The binder covers a largely helical surface of a tetratricopeptide repeat-containing protein from Paracoccaceae, where leucine, methionine and valine side chains are bordered by charged residues and loops.

Target sequence: MELDETVAERIDFLAEEGNALLDGQGDWRGAIEVWKKALGMLPAPDTQWSQAVWLYASIGSAWLEGGDRDNALQAFDNAYRSEDGHLNPFVLLNLGSLLRGRDDEAAVQLLLRAYMLEGGEIFADGNESDLKFLAEHVDLTRPVG

Starting design, a 63-residue minibinder: LPELFREFLKKVYENPEKGEEILEEFLEKFAGYGLSDKYWEYLEAWMEEVVEMAKKEKEEKEQ

Structure prediction before any mutation:
Amino acid sequence: MELDETVAERIDFLAEEGNALLDGQGDWRGAIEVWKKALGMLPAPDTQWSQAVWLYASIGSAWLEGGDRDNALQAFDNAYRSEDGHLNPFVLLNLGSLLRGRDDEAAVQLLLRAYMLEGGEIFADGNESDLKFLAEHVDLTRPVG
Amino acid sequence: LPELFREFLKKVYENPEKGEEILEEFLEKFAGYGLSDKYWEYLEAWMEEVVEMAKKEKEEKEQ
Repeated sequence: MELDETVAERIDFLAEEGNALLDGQGDWRGAIEVWKKALGMLPAPDTQWSQAVWLYASIGSAWLEGGDRDNALQAFDNAYRSEDGHLNPFVLLNLGSLLRGRDDEAAVQLLLRAYMLEGGEIFADGNESDLKFLAEHVDLTRPVG
Repeated sequence: LPELFREFLKKVYENPEKGEEILEEFLEKFAGYGLSDKYWEYLEAWMEEVVEMAKKEKEEKEQ
């Protein structure tokens, strides 16, 4: 299923506007509002569109910048449920990280999936404790036998 | 692990109709790792899901 070209271009514009707000100004609230506006342009259900994974993951990142782990968790869960979200390493990493202490079994599963897709490098810039947590549950470095 | 899993992904997406054969092949290769039975079940379920996704993408292209 293909999204109308004009709608897709408008969403791309809003996505870049949100990036500028968050990365350029630290305005995580403004970024969320813009990205929610972009989500509202997707025909229902929004999770069927490839844009939804990116938009929800961006919103999740903005909530983390604002210190709201509950809303970040909800956003990354929506990204996970979106088209191809369960194969997106960034979504898997952040959702797994947020579930530590809430549902450790789910956290290990999601972090393992992120590791299987991208290796240890995805953990290098601020997720080192997540890799350590994963390694305490799973032997990542050698086969048995 | 990541190198082996990437090989699995490549083979499944190149030949989705043989996904079950490829799945069995790679599950045997992963059996040498020291995961608990619980985490092996999770990995197997995810690999099965990947096979189904690859088949769905092939089906969509044929329409």

At the outset, the binder's third helix runs from V108 and V138 of the target, past M116 and L117, to H86 and L87, while its first helix meets the target around M116 to G119. Every structure and outcome here is a computer prediction, and none has been measured. Each trial alters binder residues in the running best and is compared with it.

What happens when the starting design takes G34V, in a loop, and Y39I, in helix 3?

Prediction: The ranking hardly moves, and neither substitution is kept. Position 34 stays at the fringe, near the target's D139. Isoleucine at 39 retains the tyrosine's contact with target V138 but gives up V108, so this pose appears to tolerate a smaller hydrophobic side chain there.

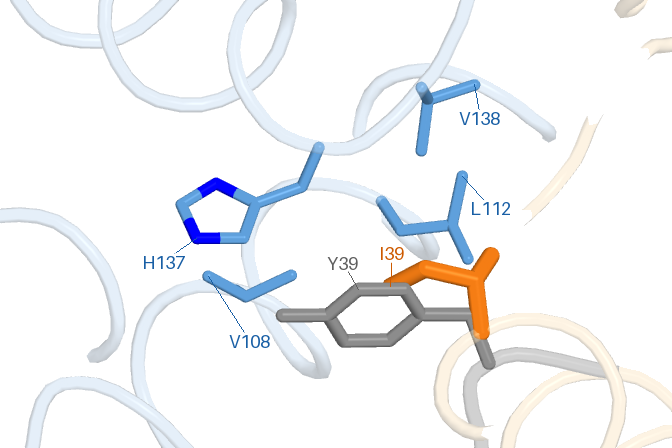
Y39I beside V108, L112, H137 and V138, with the old side chain gray, the new one orange and target residues blue, as in all the close-ups. Each close-up shows one of several predicted models, with close polar atoms joined by dashes; a bond that most other predictions lack is treated as absent in the text.

How does W46R, in the middle of helix 3, fare?

Prediction: It ranks worse and is dropped. The tryptophan lies against the target's L87, R113, M116 and L117, whereas the arginine variant cannot be placed reliably. A positive charge is probably unwelcome among these greasy side chains and next to another arginine.

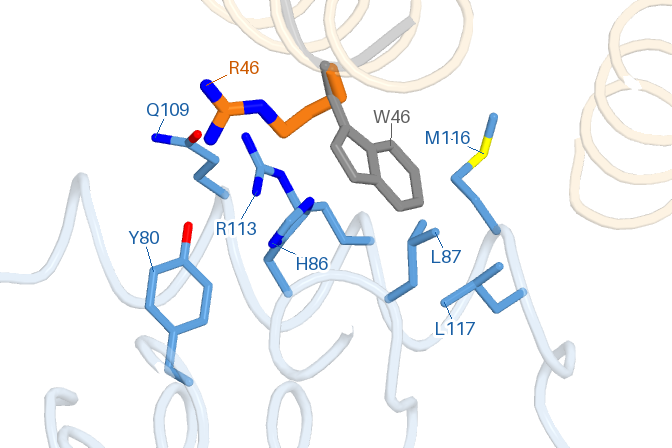
W46R, overlaid on the earlier pose, with target residues including L87, R113, M116 and L117.

What does K38F do near the start of helix 3?

Prediction: It makes no appreciable difference, so the lysine stays. Phenylalanine still rests against the target's E105 but cannot form the lysine's salt bridge, which suggests that this charge pair contributes little or that the ring makes up for it.

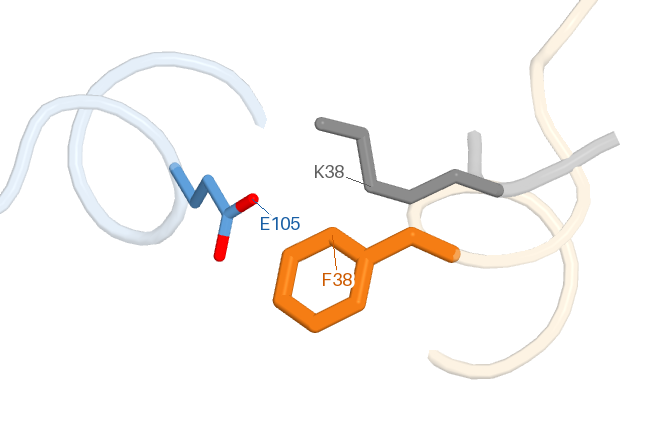
K38F next to the target's E105.

And M53Y, farther along the same helix?

Prediction: A large predicted gain makes this the running best. Methionine touches the target's H86 and L87; tyrosine keeps only H86, and the binder shifts. Its Y13 now reaches L87 and its S36 hydrogen-bonds to the backbone of target D139, while L1 and P2 lose their contacts. The benefit may come more from this reseating than from the ring itself.

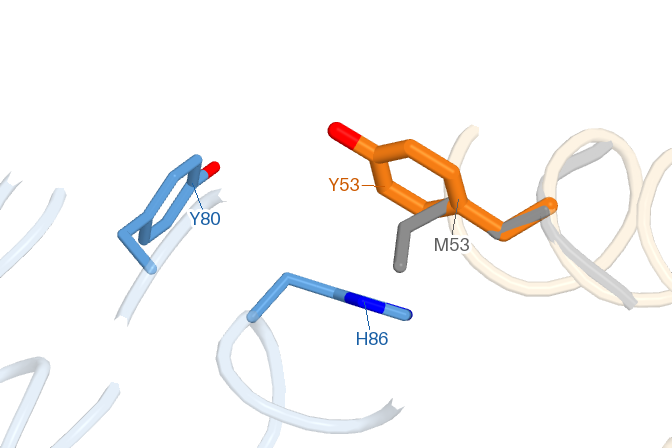
M53Y near the target's Y80 and H86, with the old binder overlaid on the new pose.

What comes of L43Y, also in helix 3?

Prediction: This variant is predicted to bind far more weakly and is set aside. Both side chains meet the target's M116, so the contacts alone do not explain the loss. One possibility is that the bulkier, hydroxyl-bearing ring fits poorly in a space suited to leucine.

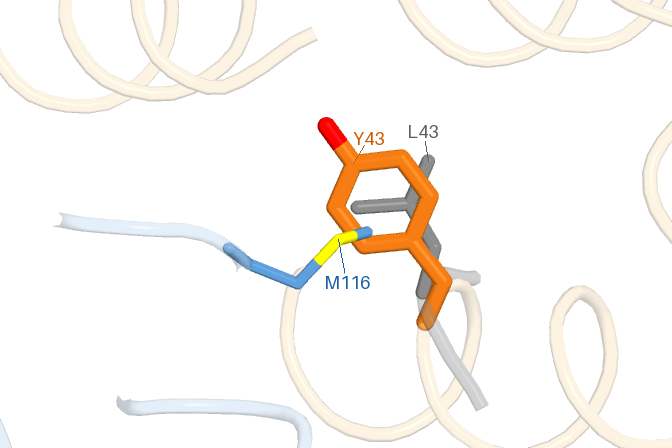
L43Y against the target's M116.

How does the design respond to L1Q, at its N terminus, together with Y39I?

Prediction: It ranks far worse, and both are discarded. No dependable pose emerges. L1 has no stable contact to lose, but since the shift Y39 nestles among the target's L112, Y115, M116, V138 and L140. Isoleucine, tolerated earlier, may be too small for this fuller role, though the glutamine could share the blame.

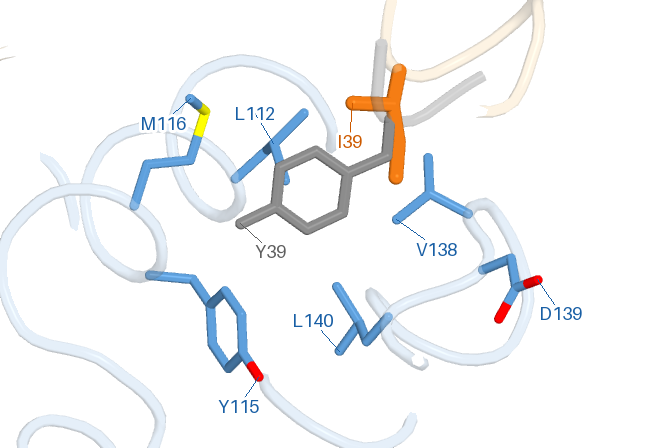
Y39I with the target's L112, Y115, M116, V138, D139 and L140.

What follows from L35Q, in the loop before helix 3?

Prediction: It is expected to hurt, and leucine is retained. The leucine only grazes the target's R142, and the glutamine only grazes D139 and P143. Its neighbours, however, lose more: S36 lets go of target D139, and Y39 of L140. Leucine may therefore help by holding the loop in position.

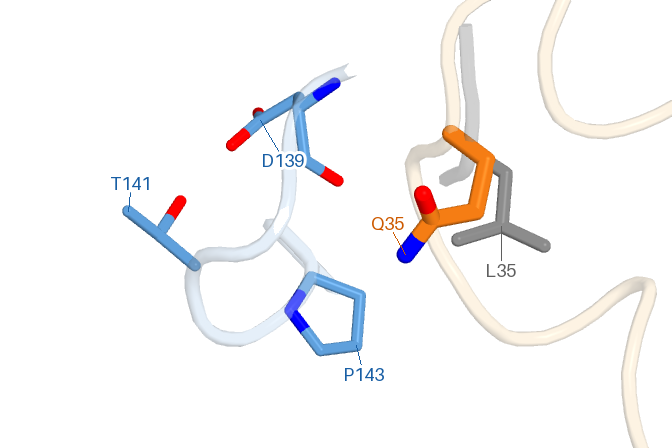
L35Q near the target's D139, T141 and P143, with the old binder overlaid on the new pose.

Where does W46F leave the design?

Prediction: It ranks better and becomes the running best. Phenylalanine preserves the tryptophan's contacts with the target's L87, R113, M116 and L117, giving up only L92. Unlike the arginine tried here, it remains aromatic and uncharged, and its smaller ring may settle more comfortably into the hydrophobic patch.

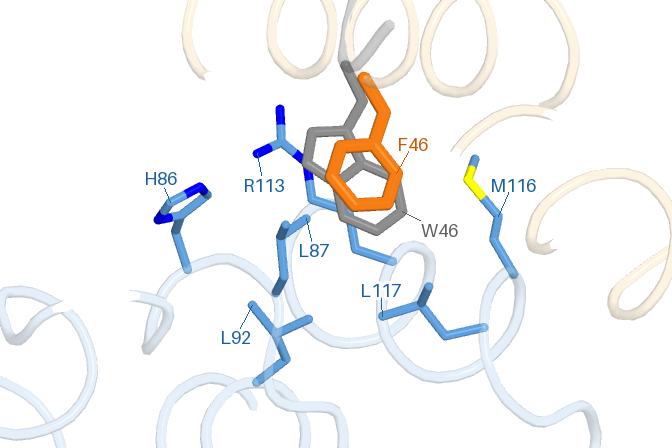
W46F amid the target's H86, L87, L92, R113, M116 and L117.

What about V50Y, one helical turn on?

Prediction: It is predicted to impair binding and is not kept. Tyrosine presses on the target's L87, which valine only brushes, but the binder's L9 and Y13 lose their hold on that residue, and other helix 1 contacts rearrange. The large ring seems to displace useful neighbours.

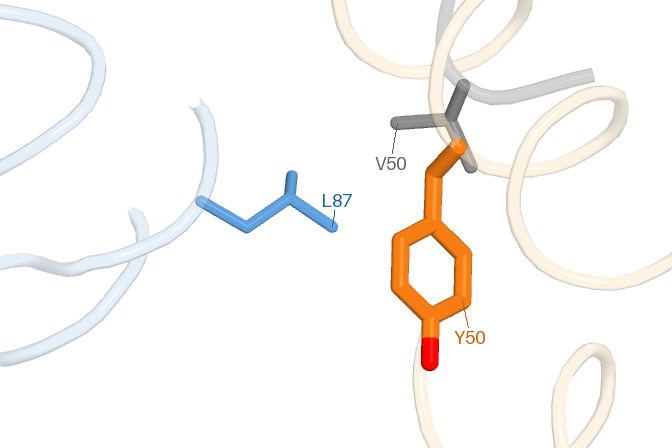
V50Y beside the target's L87.

What is the effect of F5R in helix 1 combined with Y39S and F46L in helix 3?

Prediction: The result is a large predicted loss, and none is adopted. The variant has no trustworthy placement. It removes the rings that cover the target's L117 (F5), the cluster around L112 and V138 (Y39), and the patch from L87 to M116 (F46). Losing so much hydrophobic surface is a plausible cause, but no single substitution can be blamed.

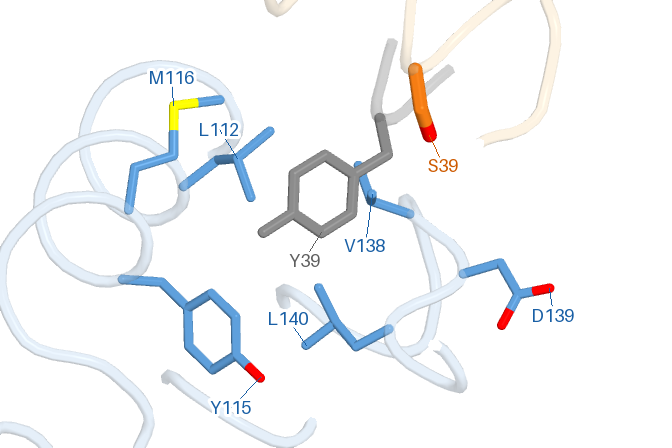
Y39S, overlaid on the earlier pose, with target residues including L112, M116, V138 and L140.

How do F5L and R6K, neighbours in helix 1, turn out?

Prediction: Together they are expected to help, and both enter the running best. Leucine touches the target's M116 as well as L117. Lysine keeps the arginine's hydrogen bond to the L117 backbone and adds a salt bridge with target E118. Either could account for the gain, which comes despite lost contacts at the binder's L9 and F46.

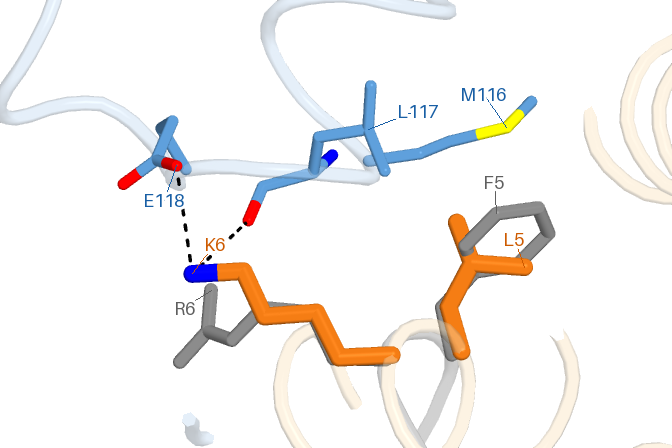
F5L and R6K facing the target's M116, L117 and E118.

What do A45D and E60R bring to helix 3?

Prediction: The pair is predicted to bind more tightly and is carried forward. Aspartate at 45, like alanine, only skims the target's R113. At 60, a glutamate with no lasting contact becomes an arginine that forms a salt bridge with target E83. That is the likelier source of the gain, although neither substitution is tested alone.

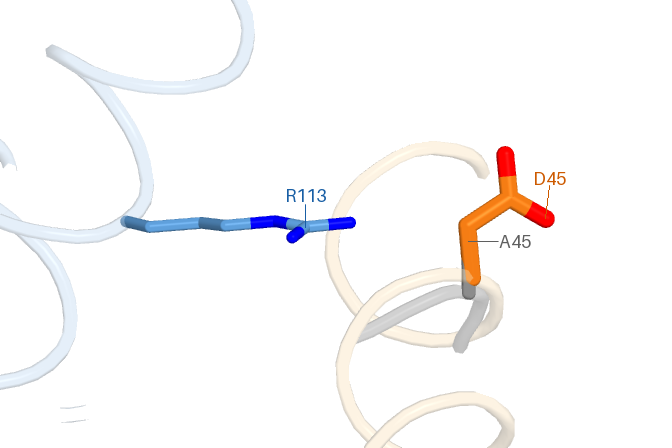
A45D near the target's R113.

What happens with L9I in helix 1, plus Y39F and E57K in helix 3?

Prediction: The design ranks better, and all three join the running best. Isoleucine sits more firmly against the target's L87 than leucine does, and phenylalanine keeps the tyrosine's hydrophobic partners without its hydroxyl. E57 lies close to the like charges of target E83 and D84, whereas K57 forms salt bridges with both. Turning repulsion into attraction is an appealing explanation, but the credit cannot be separated.

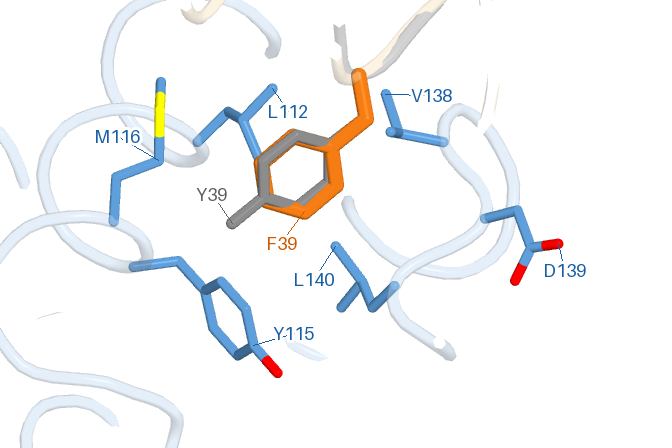
Y39F among the target's L112, Y115, M116, V138, D139 and L140.

How does I9R compare?

Prediction: It ranks worse, so isoleucine stays. Arginine still reaches the target's L87, but it brings a charged tip toward a hydrophobic spot, probably a poorer match than a compact nonpolar side chain.

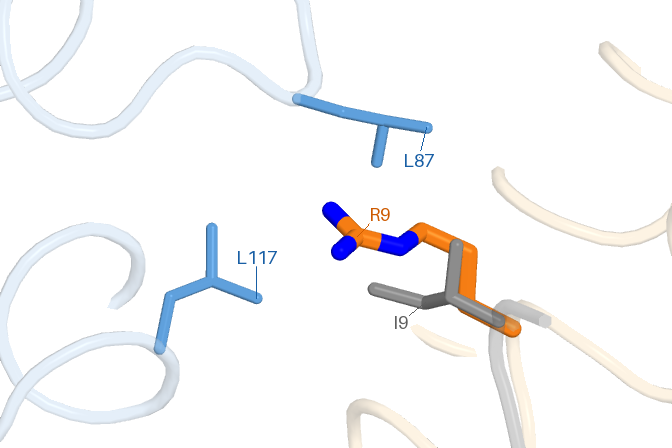
I9R with the target's L87 and L117.

What results from pairing E49V with Y53A in helix 3?

Prediction: The ranking is essentially level, and neither is kept. Valine gives up the glutamate's salt bridge with the target's R113, alanine still touches target H86, and the binder's F46 regains M116. Despite the earlier gain from M53Y, the tyrosine ring appears dispensable by this stage, unless the two substitutions offset each other.

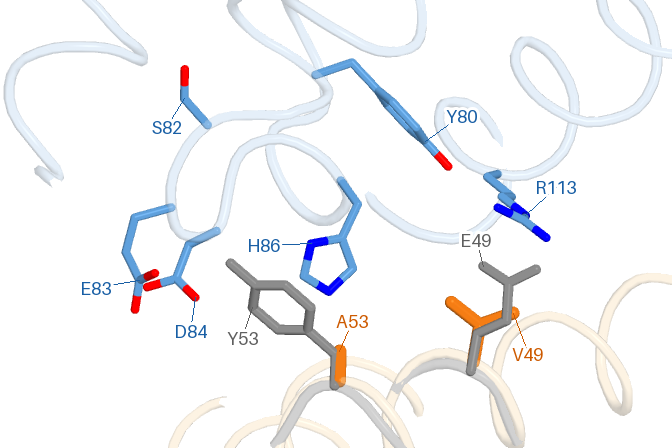
Y53A and E49V near target residues including Y80, H86 and R113.

What does the loop substitution S36K do alongside Y42W in helix 3?

Prediction: They are predicted to impair binding, and both are dropped. Lysine trades the serine's contact with the target's D139 for P143. Tryptophan keeps target V108, Q109 and L112 but loses V138, and the binder's K38 no longer hydrogen-bonds to the backbone of target H137. Either larger side chain could be disturbing the fit along this target loop.

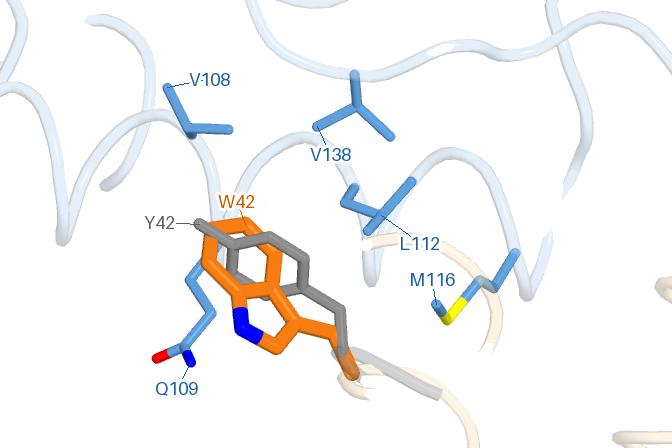
Y42W with the target's V108, Q109, L112, M116 and V138.

And L1W together with the loop substitution G34L?

Prediction: This design ranks far worse and is not adopted. Tryptophan meets the target's M116 just as leucine does, while position 34 loses its faint touch on target P143. These modest changes do not explain so large a loss. Glycine may allow a loop shape that leucine resists, but valine was tolerated there in the earlier pose, so the cause remains uncertain.

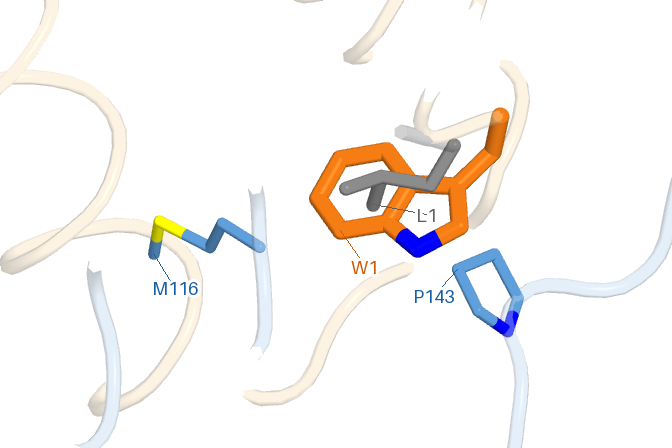
L1W shown with the target's M116 and P143.

What comes of Y33L in helix 2 and K61R near the end of helix 3?

Prediction: Little changes in the ranking, and the running best stands. Y33 makes only glancing contact with the target's R142 and P143, as K61 does with E83, and neither replacement holds a steady contact. Both positions seem peripheral.

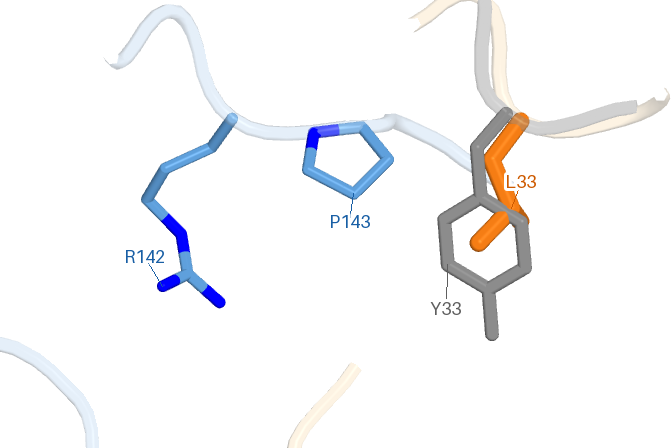
Y33L near the target's R142 and P143.

What does E49I do on its own?

Prediction: It ranks about the same, and glutamate is retained. Isoleucine loses the salt bridge with the target's R113 and only brushes that residue and H86. As with valine here, there is no evident net cost, suggesting that this bridge is optional.

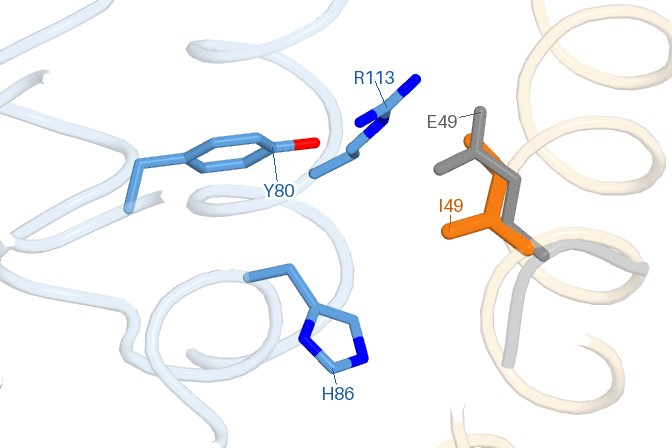
E49I beside the target's Y80, H86 and R113.

The best design overall carries F5L, R6K, L9I, Y39F, A45D, W46F, M53Y, E57K and E60R. It ranks far better than the start, and its interface is modelled with confidence.

Final sequence: LPELLKEFIKKVYENPEKGEEILEEFLEKFAGYGLSDKFWEYLEDFMEEVVEYAKKKKERKEQ

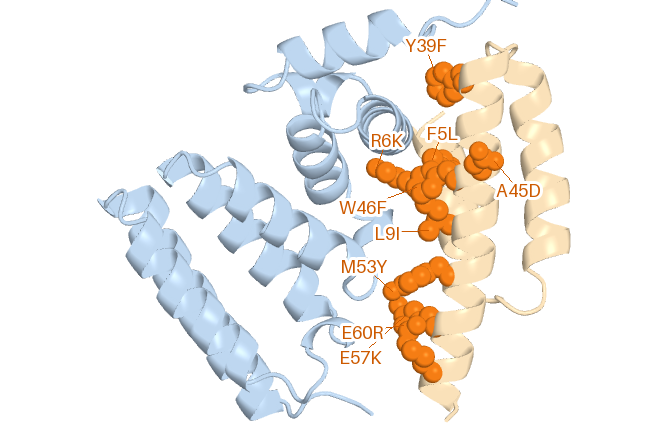
The final complex, with the target pale blue, the binder pale orange and the side chains that differ from the start as orange spheres.

For this target, the predictions favor a well-fitted hydrophobic core. Binder position 39 suits an aromatic ring among the target's L112, Y115, M116, V138 and L140. Position 46 prefers phenylalanine to tryptophan against target L87, R113 and L117. The binder's L5 and L43 cover M116, its I9 and Y13 cover L87, and its Y42 lies along V108, Q109 and L112. Tyrosine at 53, beside target H86, brings a large predicted gain, though it later appears replaceable.

Around the core, the favored designs offer positive side chains to acidic target residues: K6 for E118, K57 for E83 and D84, and R60 for E83, each introduced along with other substitutions. The binder's salt bridges from positions 38 and 49 seem to matter little.

The predictions argue against arginine at binder positions 9 and 46, tyrosine at 43 and 50, and glutamine at 35. Combinations that strip the ring from 39 in the shifted pose, or add bulk at 36 and 42 or at 1 and 34, also rank worse. Side chains that match the available space and polarity are expected to serve better than ones that are merely larger.